# Mutating a minibinder against a DUF3237 protein

The target is a DUF3237 domain-containing protein from Myxococcia.

Target sequence: MAAGRVGVASLRDSGREEETMEPLELVPLCKAFIQVDQTIALERTPTGSLLIGELVDSVWEGERFSLRQRGRAAGDWLDVAPDGTARVDVRLTLESDEGALVFVQYTGRTNLETGAAYTCPQFRTGASGLEWLNRVQAVAKGHFDAETMTVTYPEIFEMR

Starting minibinder: SELESLARQARTLERAFRQAERDEENGDGAHATLPIQEIVYMSLKRRFERFKAENDVDPDSPAGRLAREVERELDKLLRLIERLERLRDRRRR

Predicted structure:
């Protein structure tokens, strides 16, 4: 099916190259900070261990918004296979000073030995002026610091 | 109470560390077990330090005795973590 679309002359020498999909661009979106508090470990489940972290504070700041965690219905479900392969699944709600609400979901991979995290945030909001967030796919590299129980994303990028 | 919860969770974690030590000695240790348990330990430690910073506990009260119990358990857990790390390092050289 997709092969039938190639009939446009996608040639290197002219504007036809521009009829192909443009290269992926990563554009700065925000930085983020997450504070973890209580953790619960379920070990020896059929698929390995599940570590659940309660998130108690979070700040997401960029040029186009400044948001802080609203409420305590927020968590990180870390699914860890016996070989150490770890998947995160994070959900939290953020709020602006004006009361705009943004729900964040992300999944990713983390290295438990180094604290590195590679994640792909998505956003959901009905807030006026932030509707564009609903169409953003983001990616980020972050770090979990076990001494402070914090996750930091120095830069989160939107894909374009 | 927060102190009672911390004490119970620390004792539960101690049992998990002792089992992980037995598993490692028998060659049955999983790569992820120690890092997960260390994260739980750090969570407990952070919660206890926050509790102490936010509360002035009379050392001669029942809460004072419980706080000392929590501190002793956390110290024990740290020593178990260090011993387990050394055990795993010797087997992985």
């Amino acid at each position: 099916m997709a092969a039938g679309r190639v009939g446009v002359a996608s040639l290197r020498d002219s504007g036809r190259e521009e009829e192909t999909m443009e290269p992926l661009e990563l554009v700065p979106l925000c930085k983020a900070f997450i504070q973890v508090d209580q953790t619960i470990a379920l070990e020896r489940t059929p698929t390995g261990s599940l570590l659940i972290g309660e998130l108690v504070d979070s700040v997401w700041e960029g040029e186009r918004f400044s948001l802080r965690q609203r409420g305590r219905a927020a968590g990180d479900w870390l699914d860890v296979a016996p070989d150490g392969t770890a998947r995160v699944d994070v959900r939290l709600t953020l709020e602006s000073d004006e009361g705009a609400l943004v729900f964040v979901q992300y999944t990713g991979r983390t290295n438990l030995e180094t604290g590195a995290a590679y994640t792909c945030p998505q956003f959901r909001t009905g807030a006026s002026g932030l509707e564009w967030l609903n169409r953003v796919q983001a990616v980020a590299k972050g770090h979990f610091d076990a001494e402070t129980m914090t996750v930091t994303y120095p830069e989160i990028f939107e894909m374009r | 109470s927060e102190l009672e919860s911390l004490a119970r969770q620390a004792r539960t974690l101690e049992r998990a560390f002792r089992q992980a030590e037995r598993d490692e000695e028998n060659g049955d240790g999983a790569h992820a077990t120690l890092p997960i348990q260390e994260i739980v330990y750090m969570s407990l430690k952070r919660r206890f330090e926050r509790f102490k910073a936010e509360n002035d506990v009379d050392p001669d009260s029942p809460a004072g005795r419980l706080a000392r119990e929590v501190e002793r358990e956390l110290d024990k857990l740290l020593r178990l973590i260090e011993r387990l790390e050394r055990l795993r390092d010797r087997r992985r050289r």

All structures and outcomes here are predicted rather than measured, so real binding may differ.

## p.Gln19Glu and p.Arg46Asp

The variant with p.Gln19Glu and p.Arg46Asp ranks far lower than the starting design, which remains the incumbent. Binder Arg46, on helix 2, originally forms a salt bridge with target Asp37 and lies against target Gln35 and Met149. Binder Gln19, on helix 1, only grazes target Arg44. The variant cannot be placed reliably. Repulsion between the aspartates is plausible, though neither mutation is tested alone.

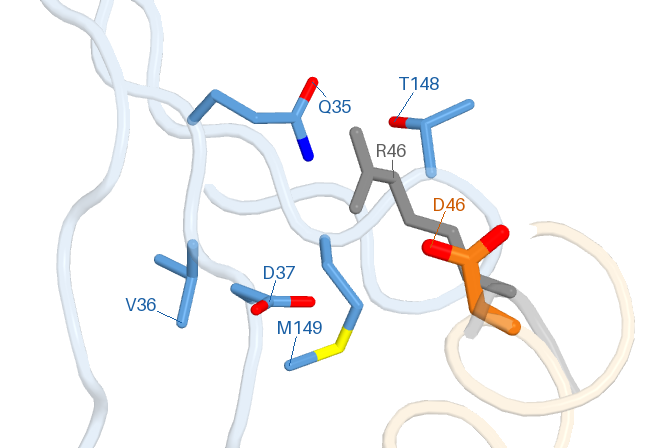
The p.Arg46Asp site, with the old side chain gray, the new one orange, and target residues including Gln35, Asp37 and Met149 blue. Dashes in these pictures mark polar contacts in a single prediction; the discussion ignores those that don't recur across predictions.

## p.His31Leu

With p.His31Leu, the ranking is essentially unchanged and the incumbent stays. On binder helix 2, His31 brushes target Pro82, whereas leucine finds no lasting partner. Binder Arg47 also stops leaning on target Asp37. Neither contact seems to matter much here.

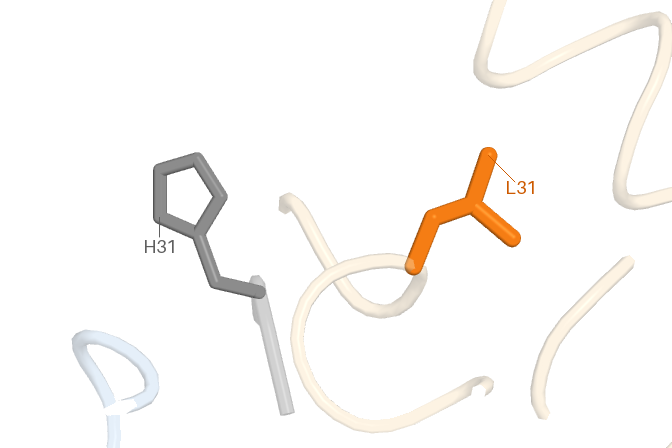
The p.His31Leu site, with the old binder overlaid on the new pose and no target residue near enough to draw.

## p.Arg46Ala and p.Arg47Ile

Together, p.Arg46Ala and p.Arg47Ile are predicted to diminish binding and are dropped. Binder Ala46 loses the arginine's salt bridge and packing. Binder Ile47 still touches target Asp37 and Gln38 but gives up the hydrogen bond to Gln38. These losses probably outweigh a new hydrogen bond from binder Ser43 to target Thr39.

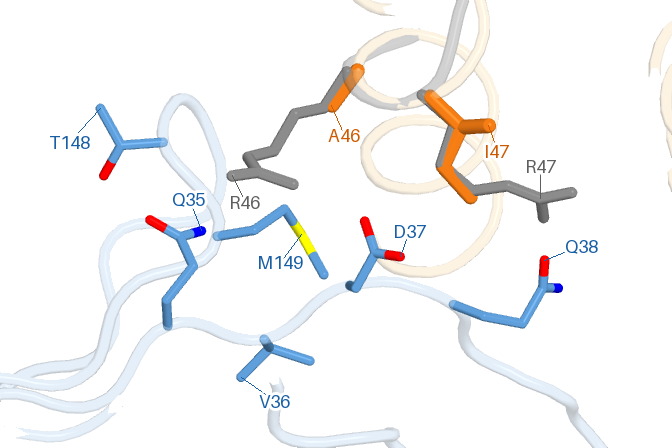
Mutations p.Arg46Ala and p.Arg47Ile beside target Gln35, Asp37, Gln38 and Met149.

## p.Ser43Lys

The p.Ser43Lys variant ranks far lower and is discarded. Binder Ser43, on helix 2, hydrogen-bonds to the backbone of target Asp37 and Thr39 and nestles against target Thr39 and Met149. Lysine yields no trustworthy complex, suggesting that a long side chain cannot replace a small hydroxyl so near the target backbone.

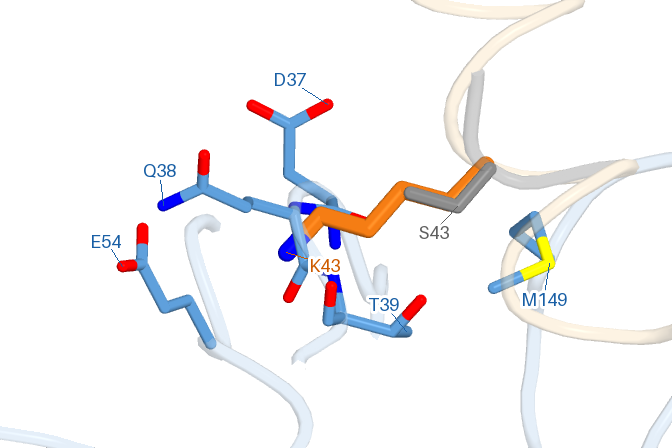
The p.Ser43Lys variant overlaid on the earlier pose, near target Asp37, Thr39 and Met149.

## p.Pro35Leu

Mutation p.Pro35Leu is predicted to boost binding, and this variant becomes the incumbent. Binder Pro35 touches target Leu112, while leucine reaches target Glu113 as well. A medium-sized aliphatic side chain may fit this patch better, and removing proline may also steady helix 2.

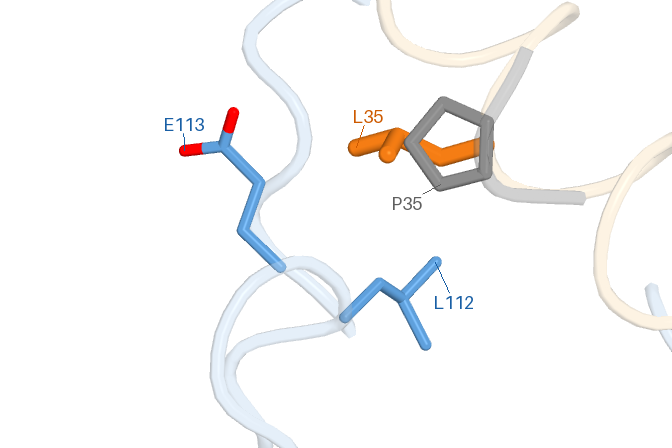
Mutation p.Pro35Leu beside target Leu112 and Glu113.

## p.Arg92Lys

The ranking holds about level with p.Arg92Lys, which is not kept. Binder Arg92, on helix 3, only skims target Glu113, and lysine makes no persistent contact. Preserving the charge at such a peripheral site apparently changes little.

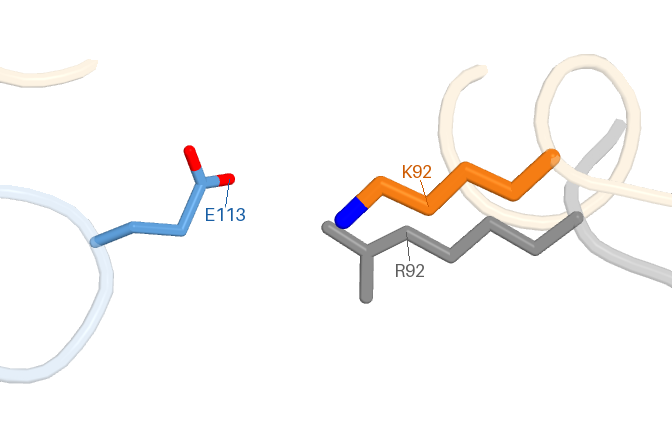
Mutation p.Arg92Lys with target Glu113.

## p.Gln19Tyr and p.Arg50Trp

Combining p.Gln19Tyr with p.Arg50Trp ranks lower, so the incumbent stands. Binder Tyr19, like glutamine, hardly meets target Arg44. On helix 2, binder Trp50 forfeits the salt bridge to target Asp37, and binder Ser43 loses its hydrogen bond to the target Thr39 backbone. The missing charge pair is a likely, though unisolated, cause.

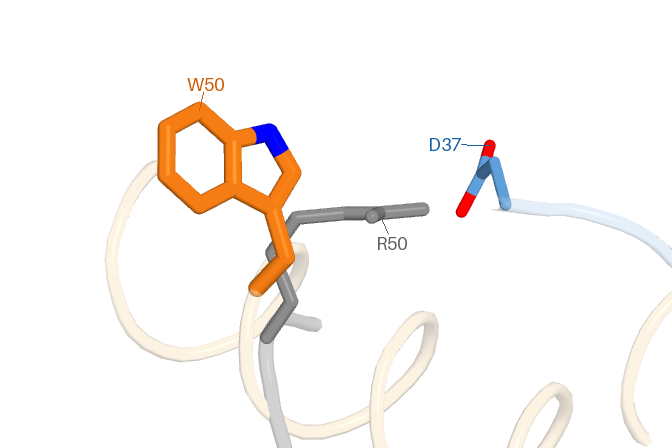
Mutation p.Arg50Trp with target Asp37.

## p.Gln37Asp and p.Ile39Leu

The pair p.Gln37Asp and p.Ile39Leu is predicted to diminish binding sharply and is rejected. Binder Gln37, on helix 2, hydrogen-bonds to target Glu43; aspartate instead puts like charges together. Binder Leu39 retains isoleucine's contacts with target Leu51 and Phe144, but both it and binder Ser43 lose target Met149. Repulsion, poorer packing or both could be responsible.

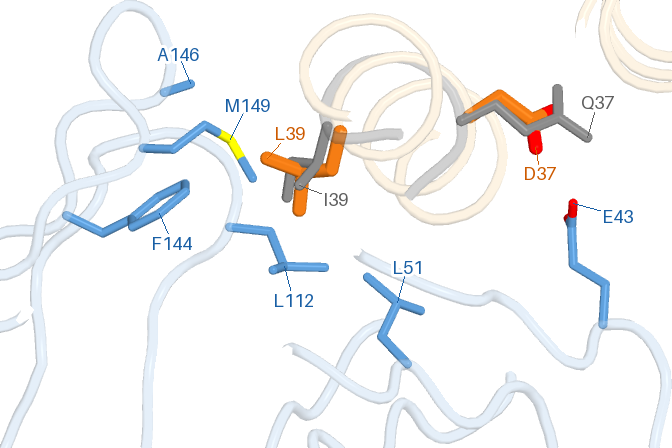
Mutations p.Gln37Asp and p.Ile39Leu among target Glu43, Leu51, Phe144 and Met149.

## p.Gln9Asp and p.Ala32Val

A variant carrying p.Gln9Asp and p.Ala32Val roughly ties with the incumbent and does not replace it. Binder position 9, on helix 1, loses a faint contact with target Gln38. Binder Val32 rests on target Gly84, where alanine only skirted the stretch from Val80 to Gly84. Elsewhere, binder Ser43 leaves target Met149 and binder Arg47 loses its hydrogen bond to target Gln38. Gains and losses may cancel.

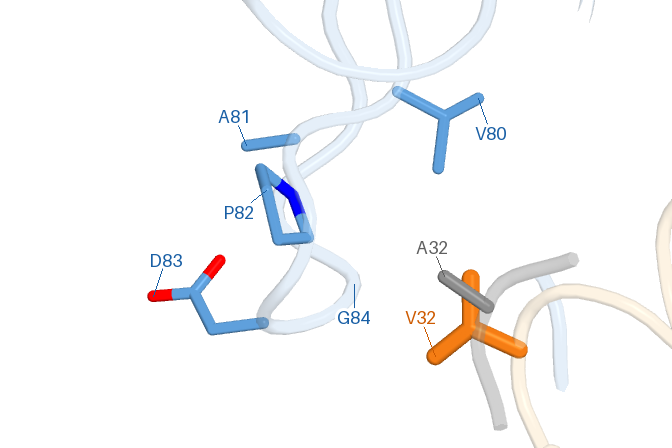
Mutation p.Ala32Val beside target residues Val80 through Gly84.

## p.Leu35Ser

With p.Leu35Ser the design ranks lower, so leucine stays. Binder Ser35 still touches target Leu112 but no longer reaches target Glu113. Proline has the same shortfall, suggesting that leucine's advantage comes at least partly from its nonpolar reach.

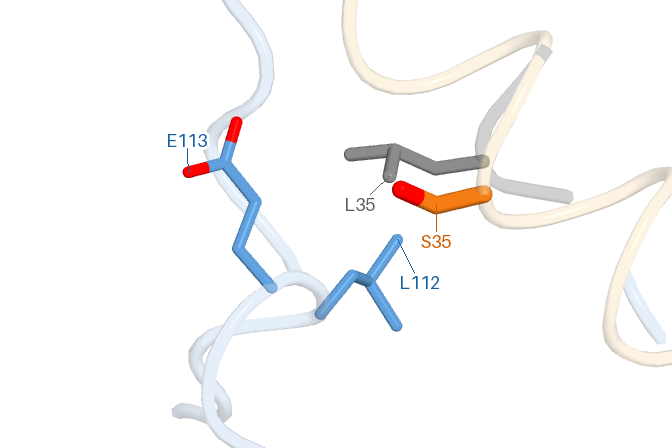
Mutation p.Leu35Ser next to target Leu112 and Glu113.

## p.Asp23Glu and p.Ala30Thr

Adding p.Asp23Glu and p.Ala30Thr is predicted to boost binding, and both are carried forward. Binder Asp23, on helix 1, pairs with target Arg44 in the starting design but scarcely reaches it in the incumbent; the longer glutamate makes the salt bridge. In the binder's loop, Thr30 settles on target Pro82, where alanine had no stable contact.

Binder His31 also gains a backbone hydrogen bond with target Pro82 and packing with target Asp83. These additions seem to outweigh the lost packing of binder Ile36 with target Leu51 and the lost hydrogen bond from binder Arg47 to target Gln38. Neither mutation can be credited separately.

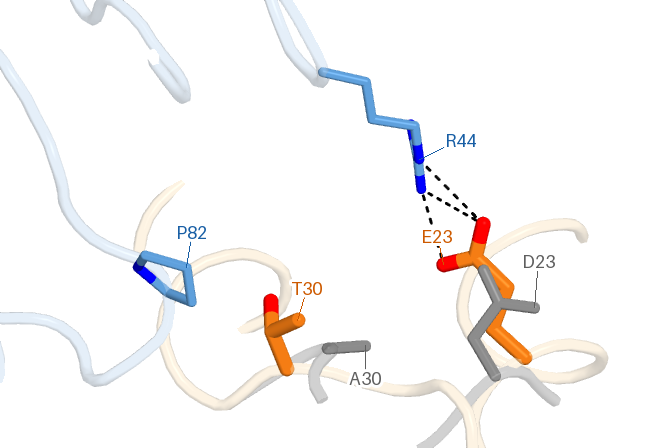
Mutations p.Asp23Glu and p.Ala30Thr with target Arg44 and Pro82.

## p.Ile36Tyr and p.Ser43Ile

The combination of p.Ile36Tyr and p.Ser43Ile ranks far lower and is set aside. In the incumbent, binder Ile36 lies against target Val80 and binder Ser43 hydrogen-bonds to target Thr39. No dependable arrangement emerges for the variant. Either larger side chain might crowd helix 2 off the target, and isoleucine lacks serine's hydroxyl.

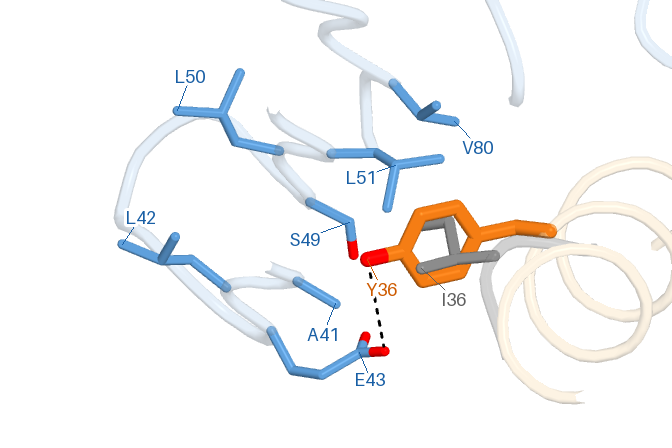
Mutation p.Ile36Tyr amid target Ala41, Glu43, Leu51 and Val80.

## p.Gln19Glu and p.Ala32Trp

Predicted binding diminishes with p.Gln19Glu and p.Ala32Trp, and neither is retained. Binder Glu19 turns a glancing contact with target Arg44 into a salt bridge, and binder Trp32 spreads over target Asp83, Gly84, Leu112 and Glu113. However, target Pro82 loses its backbone hydrogen bonds to binder positions 31 and 32 and its packing with binder Thr30. The new contacts may be a poor trade for that close backbone fit.

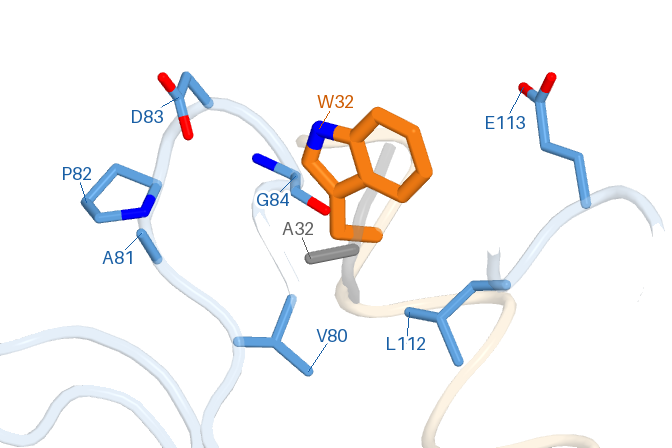
Mutation p.Ala32Trp with target Pro82, Asp83, Gly84, Leu112 and Glu113.

## p.His31Leu and p.Arg47Gln

The variant with p.His31Leu and p.Arg47Gln ranks higher and takes over as incumbent. Binder Leu31 keeps the backbone bond to target Pro82 and the contact with Asp83, while packing replaces histidine's hydrogen bond to target Glu113. Binder Gln47 stays against target Gln38 but leaves target Asp37.

The contacts do not clearly explain the gain. Earlier, p.His31Leu alone is neutral, but position 31 now engages the target, so either mutation could contribute.

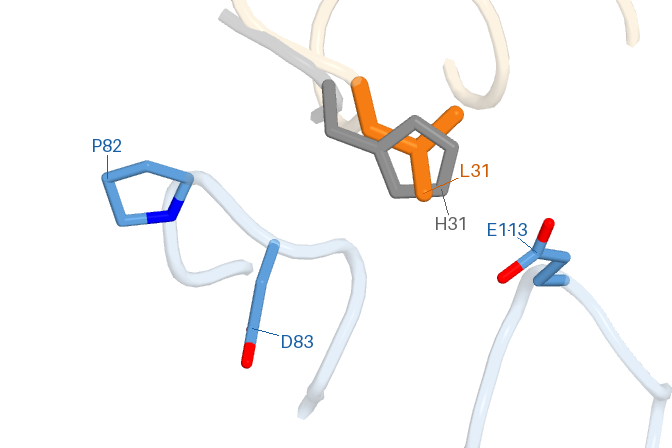
Mutation p.His31Leu beside target Pro82, Asp83 and Glu113.

## p.Thr30Asp and p.Leu35Phe

Introducing p.Thr30Asp and p.Leu35Phe is predicted to diminish binding greatly, leaving the incumbent in place. Both positions keep their target partners: Pro82 for binder Asp30, and Leu112 and Glu113 for binder Phe35. Despite some new packing nearby, binder Ala32 loses its backbone bond and packing with target Pro82, and binder Ile39 loses target Leu112. The ring may shift the helix, or the added charge may suit this acidic neighborhood poorly.

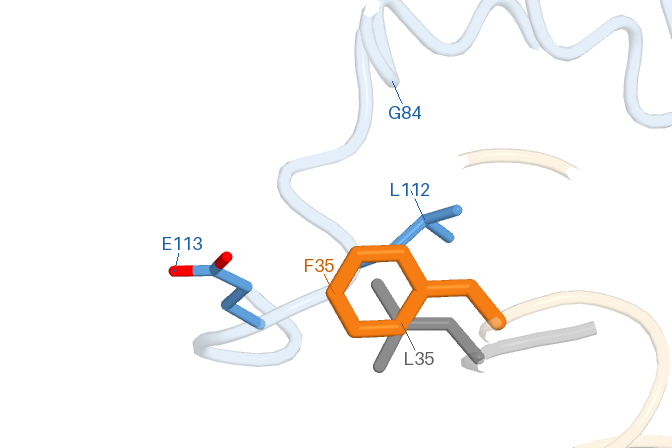
Mutation p.Leu35Phe near target Gly84, Leu112 and Glu113.

## The resulting design

The best design carries p.Asp23Glu, p.Ala30Thr, p.His31Leu, p.Pro35Leu and p.Arg47Gln. It ranks far higher than the start, with a confidently predicted interface.

Final sequence: SELESLARQARTLERAFRQAEREEENGDGTLATLLIQEIVYMSLKRQFERFKAENDVDPDSPAGRLAREVERELDKLLRLIERLERLRDRRRR

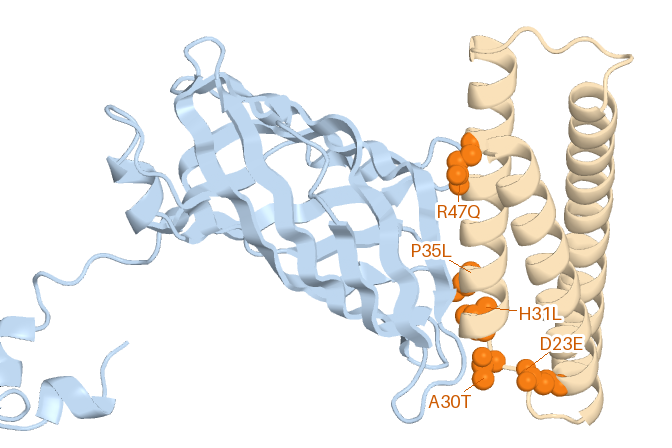
The final complex, with the target pale blue, the binder pale orange and side chains that differ from the start as orange spheres.

## What this target wants from a binder

The predictions favor an interface carried by binder helix 2, with aliphatic residues at its center. Binder Leu35 covers target Leu112 and Glu113, binder Ile36 meets target Val80, and binder Ile39 sits among target Leu51, Leu112, Phe144 and Met149. Leu35 has the most direct support, outranking both proline and serine.

Around this center, they favor a small hydroxyl at binder position 43, arginines at 46 and 50 facing target Asp37, and a neutral amide at binder position 37 facing target Glu43. Binder Glu23 reaches target Arg44, while binder Thr30, Leu31 and a small Ala32 hug the target's Pro82 loop. Binder position 47 need not be charged. Most of these preferences rest on paired mutations and are tentative.

The predictions argue against lysine at binder position 43 and, less directly, against acids at binder positions 30, 37 and 46, aromatic bulk at 32, 35 and 36, and giving up either arginine that pairs with target Asp37.